User: The target is a Lachnospiraceae [ribosomal protein bS18]-alanine N-acetyltransferase, or possibly one domain of it, and the binder is a 65-residue minibinder.

Target sequence: MIIRGMKESDLMPLYALEEKCFCPSDRWSMADIRKAYDLEHFFVLVAEQEKKICGYCIVYAVMDSADIGKIAVAPEARGQGIAGELLEKLWEVCAERGIKDVILEVRASNDAARCLYTKYGFETISLRKDYYKEPLEHGLTMQKKLP

Starting binder: MVEAYGYEFTEEEYREIEEKAEEVLAAGEKEAIKEALFSYREKKGFKSADPRQVVLQDLVMEALQ

Co-folded model of the target and the binder:
Amino acid sequence: MIIRGMKESDLMPLYALEEKCFCPSDRWSMADIRKAYDLEHFFVLVAEQEKKICGYCIVYAVMDSADIGKIAVAPEARGQGIAGELLEKLWEVCAERGIKDVILEVRASNDAARCLYTKYGFETISLRKDYYKEPLEHGLTMQKKLP
Amino acid sequence: MVEAYGYEFTEEEYREIEEKAEEVLAAGEKEAIKEALFSYREKKGFKSADPRQVVLQDLVMEALQ
Repeated sequence: MIIRGMKESDLMPLYALEEKCFCPSDRWSMADIRKAYDLEHFFVLVAEQEKKICGYCIVYAVMDSADIGKIAVAPEARGQGIAGELLEKLWEVCAERGIKDVILEVRASNDAARCLYTKYGFETISLRKDYYKEPLEHGLTMQKKLP
Repeated sequence: MVEAYGYEFTEEEYREIEEKAEEVLAAGEKEAIKEALFSYREKKGFKSADPRQVVLQDLVMEALQ
């Protein structure tokens, strides 16, 4: 398995994963994903296994803070530590950029994701009432401070 | 319609973003500016990478150069 930066040719496979991983109300459009590829404040990490994209992480950074806009693993590839590998690569990129903290949002009911994020040093810092739609649900903002 | 950083806004939406950028910059110090940006995102309920928040942050960063 390889964790690497997104290539332009990944756009279609990455959007296909977005459709598999998120309901319509939570999805980024293909145009939004292309903007994340094109724009300097964004960067996209891709997990590739046997020449097939099995996960990705879309991040944007401003000043010395980063926000994980999307992180996903293909349903058929879950349970293999791929999300953790994406996060560890993210720490390397953040160190190179001088980033001091990372934030994300997660559905309050997503116990598996919250457990994973806690394992990787994220802590809940706020509750976002009715942040997610379909179904309507609170979100949690979690933060990891970097050395 | 106003186009900024690859996004489109109404004139009113863009003016609101510019006014907020001025307000955020008035906080002065880097940490206060970061707090103001986070607070605005929380108050508006923006999802991560909402175009309004992205453009606000870009305007603030350009002004800090």

What is the site like?

Advisor: The target offers aromatic and nonpolar side chains, including Trp28, Phe42, Tyr60, Val62 and Met63, alongside polar and charged ones such as His41, Asp67, Glu105 and Arg128. The binder faces them mainly with helix 2, helix 3 and the loop between. All structures and binding outcomes here are computed predictions, not measurements.

User: Does the binder bind the target better with R41K?

Advisor: No, predicted binding is about the same. On helix 2, lysine keeps arginine's salt bridges to target Asp67 and Glu105, as expected when the positive charge is preserved. The starting design remains the current lead.

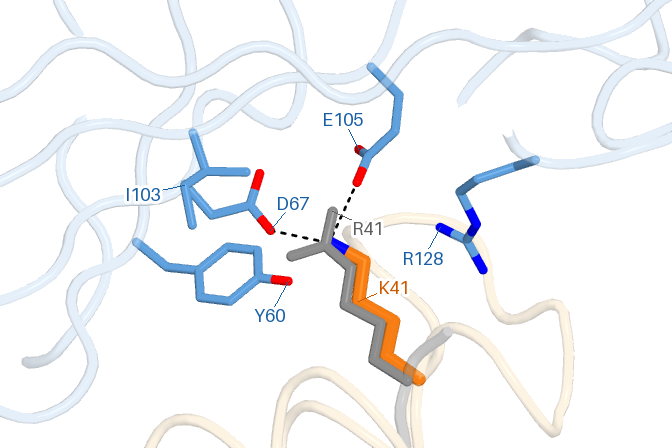
R41K is shown with the old side chain gray, the new one orange, and target Tyr60, Asp67, Ile103, Glu105 and Arg128 blue. Only one of the repeated predictions is pictured each time, with dashes for its possible hydrogen bonds; some don't hold up in repeat predictions, and the text doesn't count them.

User: Is K34N+E42H bad news for binding?

Advisor: Yes, predicted binding suffers, so neither mutation stays. On helix 2, binder Lys34 lies against target Met63 and pairs with Asp64 and Asp101, while binder Glu42 pairs with target Arg128. Removing those charges may be the cost, but the mutant cannot be placed reliably on the target, and neither change can be singled out.

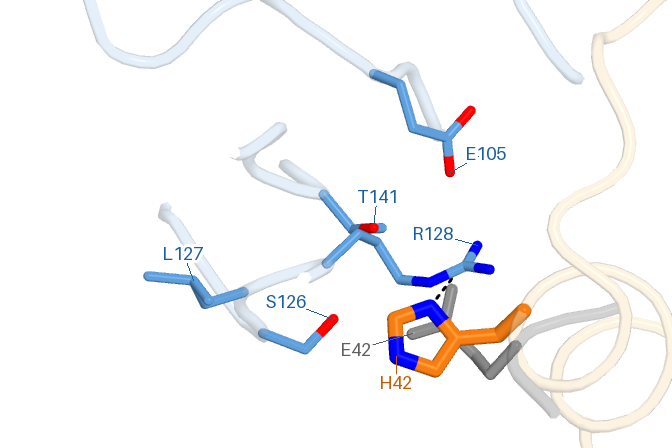
E42H is shown near target Glu105, Ser126 and Arg128.

User: Is binding lower or higher after G45K?

Advisor: Neither; the prediction is essentially the same. This loop glycine only grazes target Arg128 and Tyr131, and lysine adds little more than a brush with target Lys129. The current lead keeps glycine.

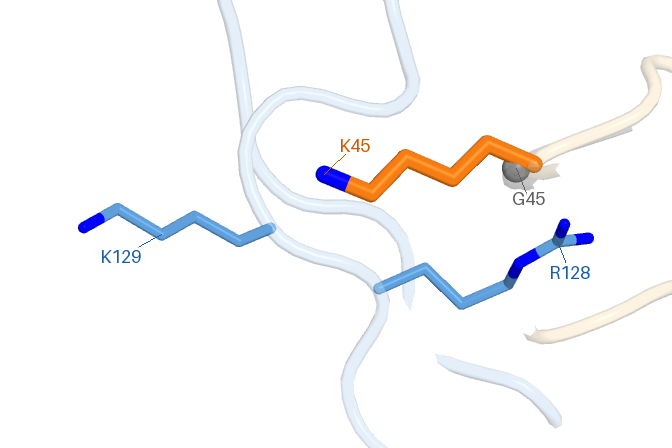
G45K is shown beside target Arg128 and Lys129.

User: Does the binder do better with S48P?

Advisor: No, it is predicted to bind about as well. The loop serine has a backbone hydrogen bond with target Tyr131, whereas proline rests against target Trp28 and Gly69. Binder Glu42 also loses its salt bridge to target Arg128. The gains and losses may cancel, and serine stays.

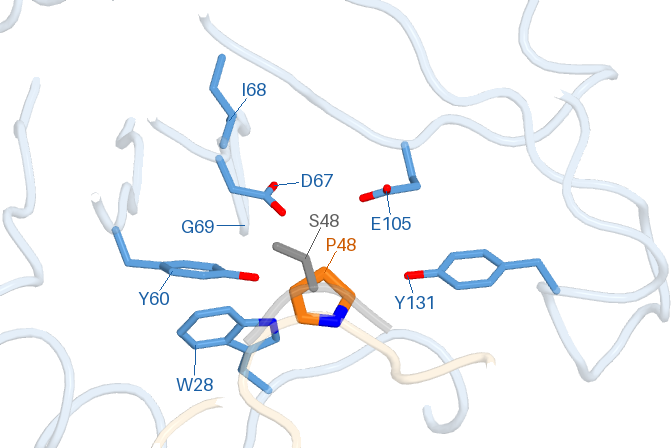
S48P is shown among target Trp28, Gly69 and Tyr131.

User: Is M61I bad news for binding?

Advisor: No, the prediction is neutral. Methionine on helix 3 touches target Val62 and Met63, while isoleucine reaches only Val62. That smaller nonpolar contact seems sufficient, but the current lead is unchanged.

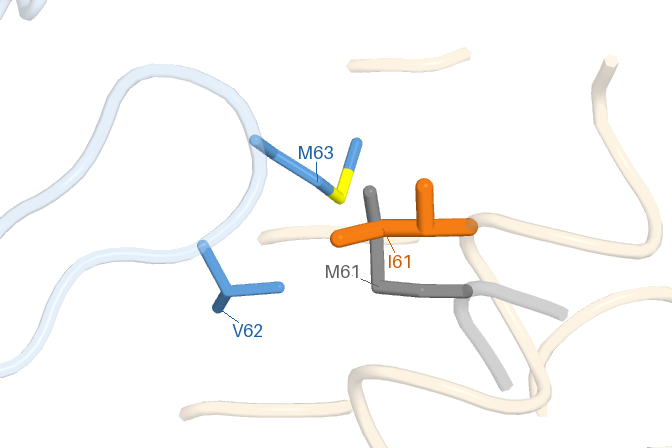
M61I is shown with target Val62 and Met63.

User: Is binding lower or higher after S48F+Q53Y?

Advisor: Higher, by prediction, and this design becomes the current lead. In place of serine's backbone bond to target Tyr131, binder Phe48 nestles among target Trp28, Phe42, Ile58, Tyr60, Asp67, Ile68 and Gly69. A large nonpolar ring plausibly suits this aromatic-rich pocket. Binder Val54 also shifts its contact from target Phe42 to Tyr60. Position 53 on helix 3 makes no lasting contact before or after, which points toward Phe48, although this pair alone cannot separate their effects.

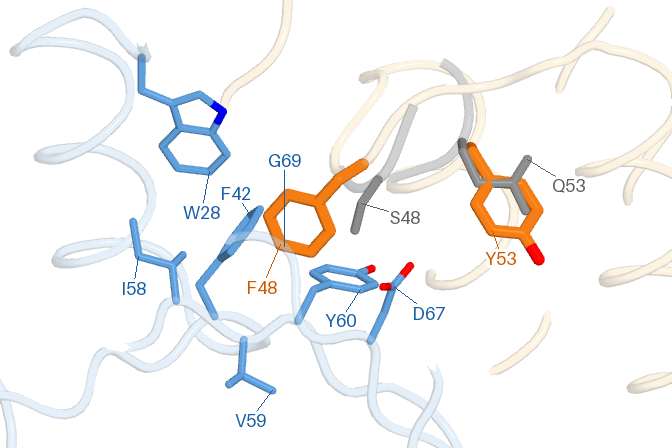
S48F+Q53Y is shown with target Trp28, Phe42, Ile58 and Tyr60.

User: Does the binder bind better with F48K+R52A?

Advisor: No, predicted binding is worse, and both mutations are dropped. Lysine replaces the ring in the target's pocket, while alanine replaces a helix 3 arginine with no stable target contact. Losing the ring is the likelier cause, but there is no dependable model of this complex to confirm it.

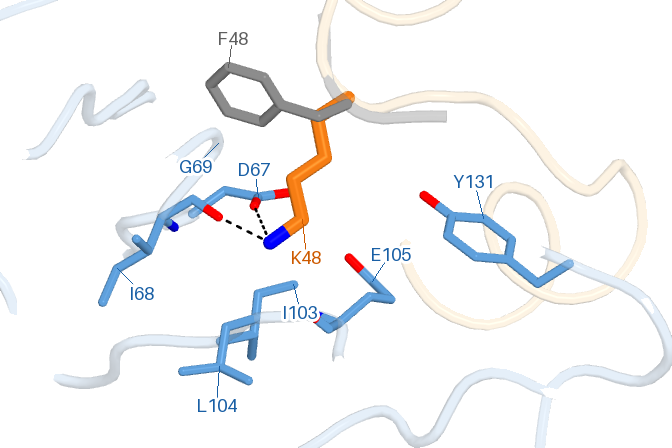
F48K is shown near target Asp67, Gly69, Glu105 and Tyr131.

User: Is D58E bad news for binding?

Advisor: No, good news: predicted binding rises greatly, making this the current lead. Aspartate on helix 3 already hydrogen-bonds to target His41 and Tyr60. Glutamate keeps both bonds and also lies against His41, so its extra methylene may let it reach the same partners with a snugger fit. Elsewhere, binder Tyr7, Ile33 and Val54 gain contact with target Lys35, Met63 and Phe42, respectively.

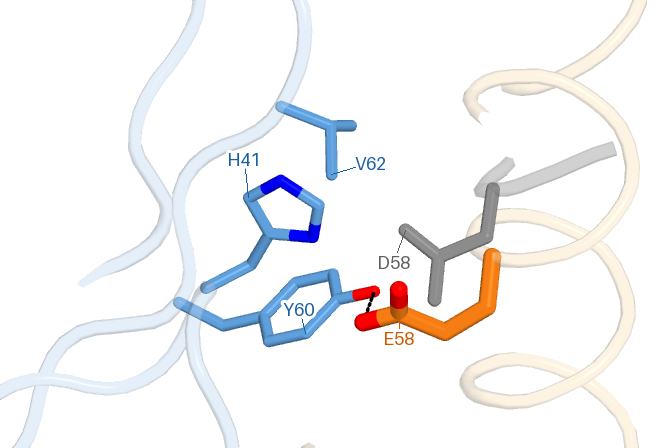
D58E is shown with target His41, Tyr60 and Val62.

User: Is binding lower or higher after D50F?

Advisor: Lower in the prediction, so aspartate stays. Neither side chain at this loop position holds a contact with the target, and the contacts do not explain the decline.

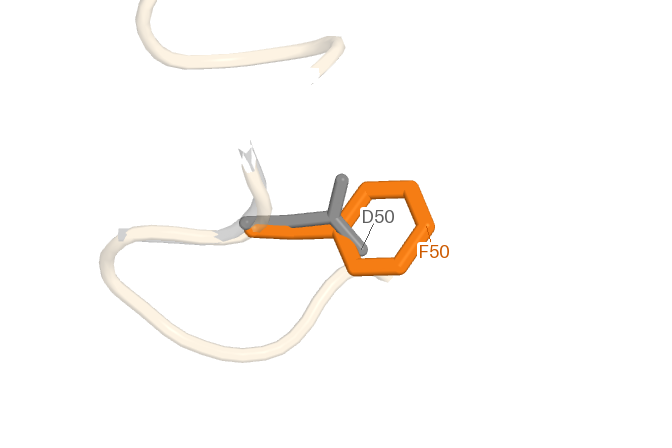
D50F is shown with no target residue close enough to draw.

User: Does the binder do better with R41I?

Advisor: No, it is predicted to bind far worse, so arginine stays. The salt bridges to target Asp67 and Glu105 disappear, and isoleucine merely skims target Arg128. Binder Glu42 also loses its salt bridge to that arginine, and binder Ile33 and Phe48 lose touch with target Met63 and Ile58, respectively. A beta-branched side chain may sit awkwardly in helix 2 and disturb the wider interface, so the missing charge need not be the cause.

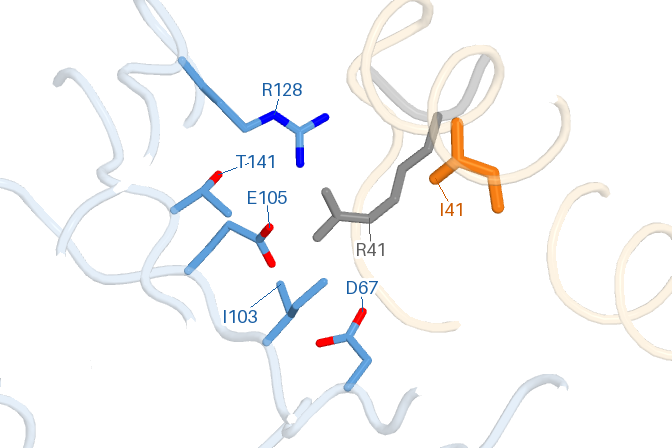
R41I is shown near target Asp67, Glu105 and Arg128.

User: Is Q57A bad news for binding?

Advisor: No, predicted binding improves, and this design becomes the current lead. Alanine on helix 3 touches target Tyr60 and Val62, as glutamine does, and binder Leu64 now reaches target Met63. A small, helix-favoring residue may settle against this largely nonpolar patch more easily than a long polar one.

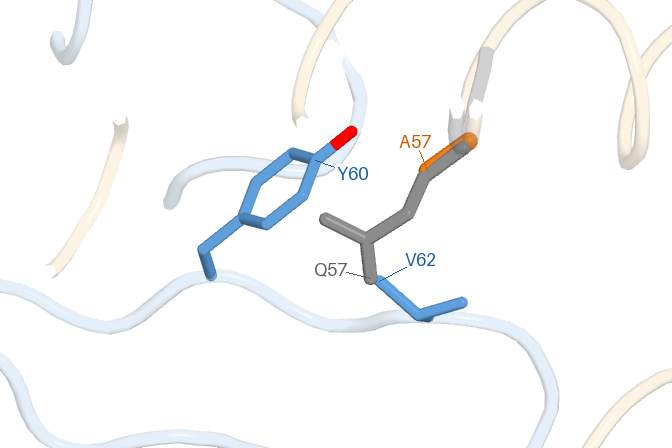
Q57A is shown beside target Tyr60 and Val62.

User: Is binding lower or higher after E58S?

Advisor: Lower, as modelled, so glutamate stays. Serine loses the hydrogen bonds to target His41 and Tyr60 and hardly reaches the latter, while binder Ala57 also slips off that tyrosine. Serine is polar but probably too short to span the gap.

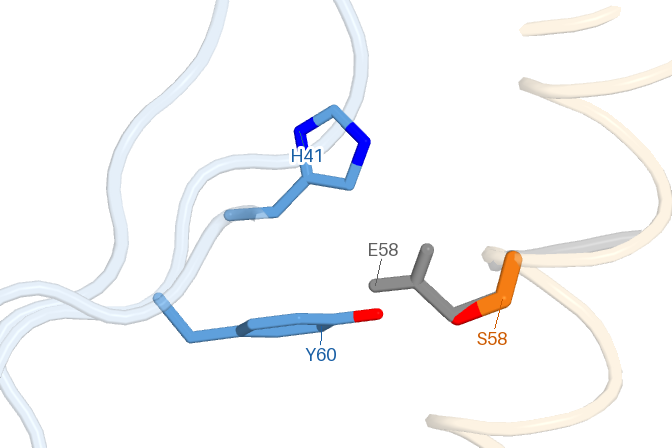
E58S is shown with target His41 and Tyr60.

User: Does the binder bind better with R41N?

Advisor: No, the prediction is about the same, and the current lead keeps arginine. Asparagine gives up the salt bridges to target Asp67 and Glu105 and forms no lasting contact of its own. Those bridges therefore look dispensable, at least in this design, which suggests that isoleucine's penalty comes from its shape or nonpolar character.

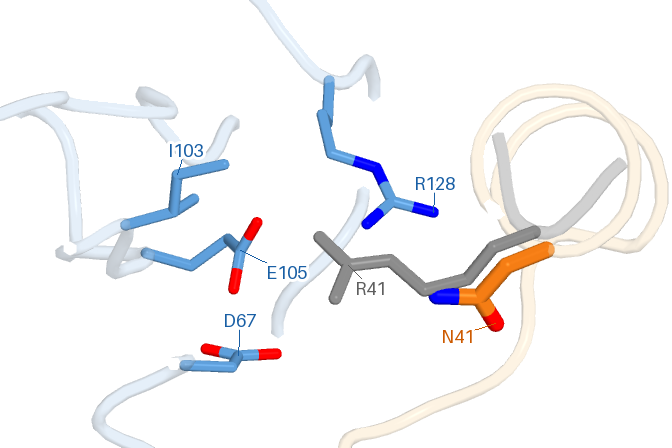
R41N is shown near target Asp67, Glu105 and Arg128.

User: Is K47R+F48D bad news for binding?

Advisor: Yes, predicted binding suffers, and neither mutation is kept. Binder Arg47 lacks lysine's hydrogen bond to the backbone of target Tyr131, but adds a salt bridge to target Asp26 and contact with Tyr132. Binder Asp48 retains only target Trp28 from the ring's pocket. Vacating that pocket and bringing an acid near target Asp67 may outweigh the additions, though the two mutations are not separated here.

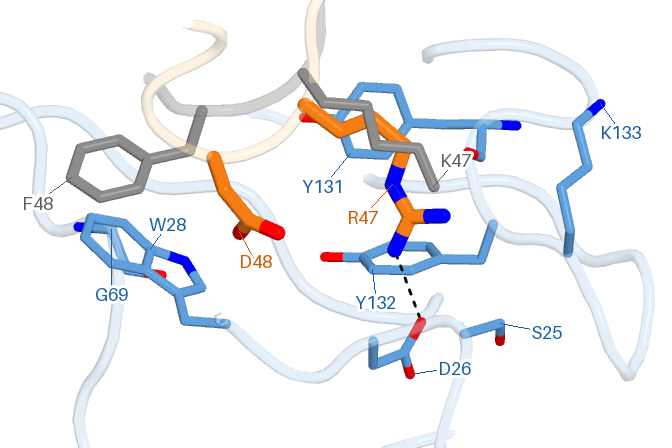
K47R+F48D is shown with target Asp26, Trp28, Tyr131 and Tyr132.

User: Is binding lower or higher after E58R?

Advisor: It is predicted to be lower, so the current lead stands. Arginine still leans on target His41 and finds a salt bridge with target Glu40, but the hydrogen bonds to His41 and Tyr60 are gone. Binder Phe48 and Ala57 also lose contact with target Phe42 and Tyr60, respectively. The new charge pair apparently cannot repay those losses.

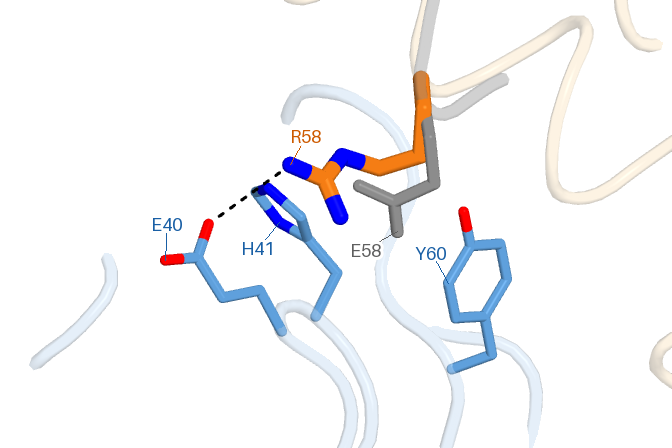
E58R is shown with target Glu40, His41 and Tyr60.

User: Does the binder do better with F48K on its own?

Advisor: No, computed binding is worse, and phenylalanine stays. Lysine forms salt bridges with target Asp67 and Glu105 and a hydrogen bond to the backbone of target Ile68, but leaves the pocket's Trp28, Phe42, Ile58 and Tyr60. Binder Lys47 also lets go of target Tyr131. This single mutation suggests that filling the pocket matters more than pairing with the nearby acids.

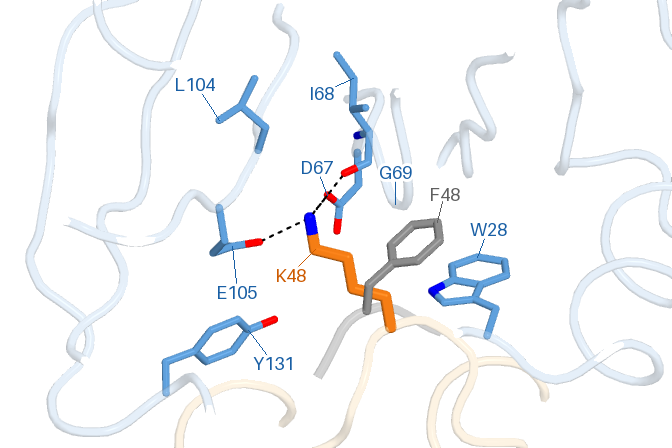
F48K is shown among target Trp28, Asp67, Ile68 and Glu105.

User: Is F48H bad news for binding?

Advisor: Yes, predicted binding falls, so it is not carried forward. Histidine keeps contact with target Trp28 and Gly69 and hydrogen-bonds to Glu105, but no longer meets target Phe42, Ile58, Val59 or Tyr60. Its ring is probably too small and polar to stand in for phenylalanine.

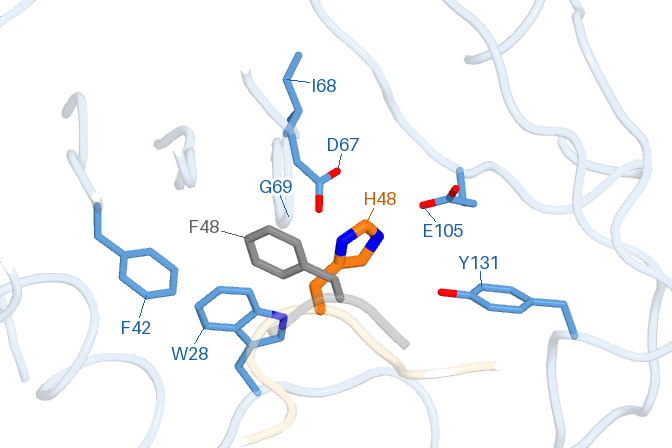
F48H is shown with target Trp28, Phe42, Gly69 and Glu105.

User: Is binding lower or higher after E58L?

Advisor: Far lower, by prediction, so glutamate stays. Leucine still rests against target His41, but its side chain cannot hydrogen-bond to that residue or to target Tyr60. Similar bulk seems insufficient, perhaps because it leaves their polar groups without a partner.

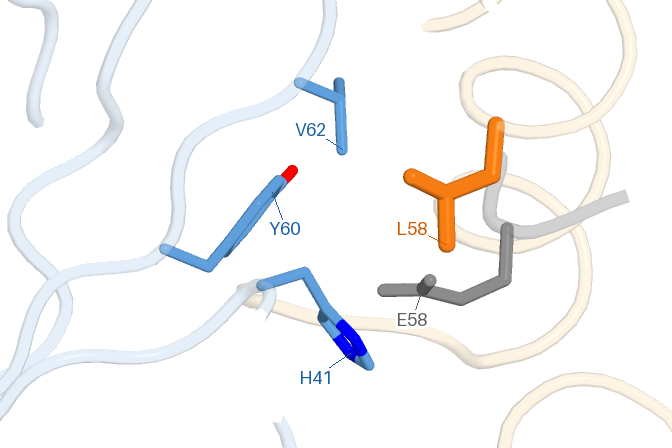
E58L is shown beside target His41, Tyr60 and Val62.

User: Which design is best overall?

Advisor: The one carrying S48F+Q53Y+Q57A+D58E. It is predicted to bind far better than the starting design, and its interface is modelled with confidence.

Final binder: MVEAYGYEFTEEEYREIEEKAEEVLAAGEKEAIKEALFSYREKKGFKFADPRYVVLAELVMEALQ

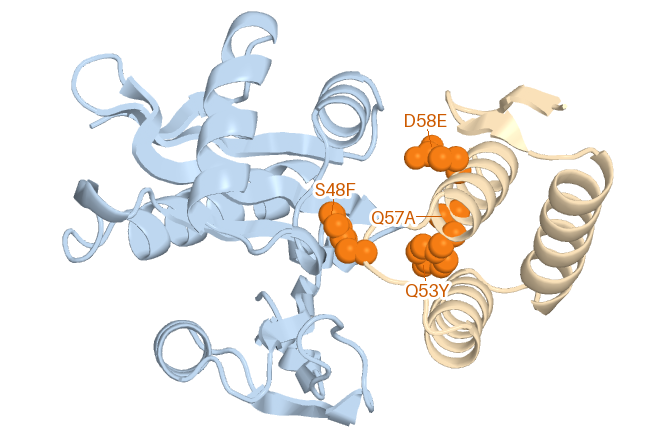
The whole final complex is shown with the target pale blue, the binder pale orange, and side chains that differ from the start as orange spheres.

User: What does this target want from a binder?

Advisor: The predictions favor a large, nonpolar aromatic side chain at binder position 48, filling the pocket lined by target Trp28, Phe42, Ile58 and Tyr60. At binder position 58 they favor glutamate, which can hydrogen-bond to target His41 and Tyr60 while lying against the histidine. Next to it, at 57, alanine suits the target's Tyr60 and Val62 patch better than glutamine does.

Other binder positions are more forgiving: 41 accepts lysine or asparagine, 45 accepts lysine, and 61 accepts isoleucine. Binder Lys34 and Glu42 look worth keeping for their salt bridges, although they are only changed together, and Tyr53 has no demonstrated role of its own.

The predictions argue against charged residues or histidine at binder position 48, serine, arginine and especially leucine at 58, isoleucine at 41, and phenylalanine at 50. They favor preserving the filled pocket and the glutamate's hydrogen bonds over trading either for a new salt bridge.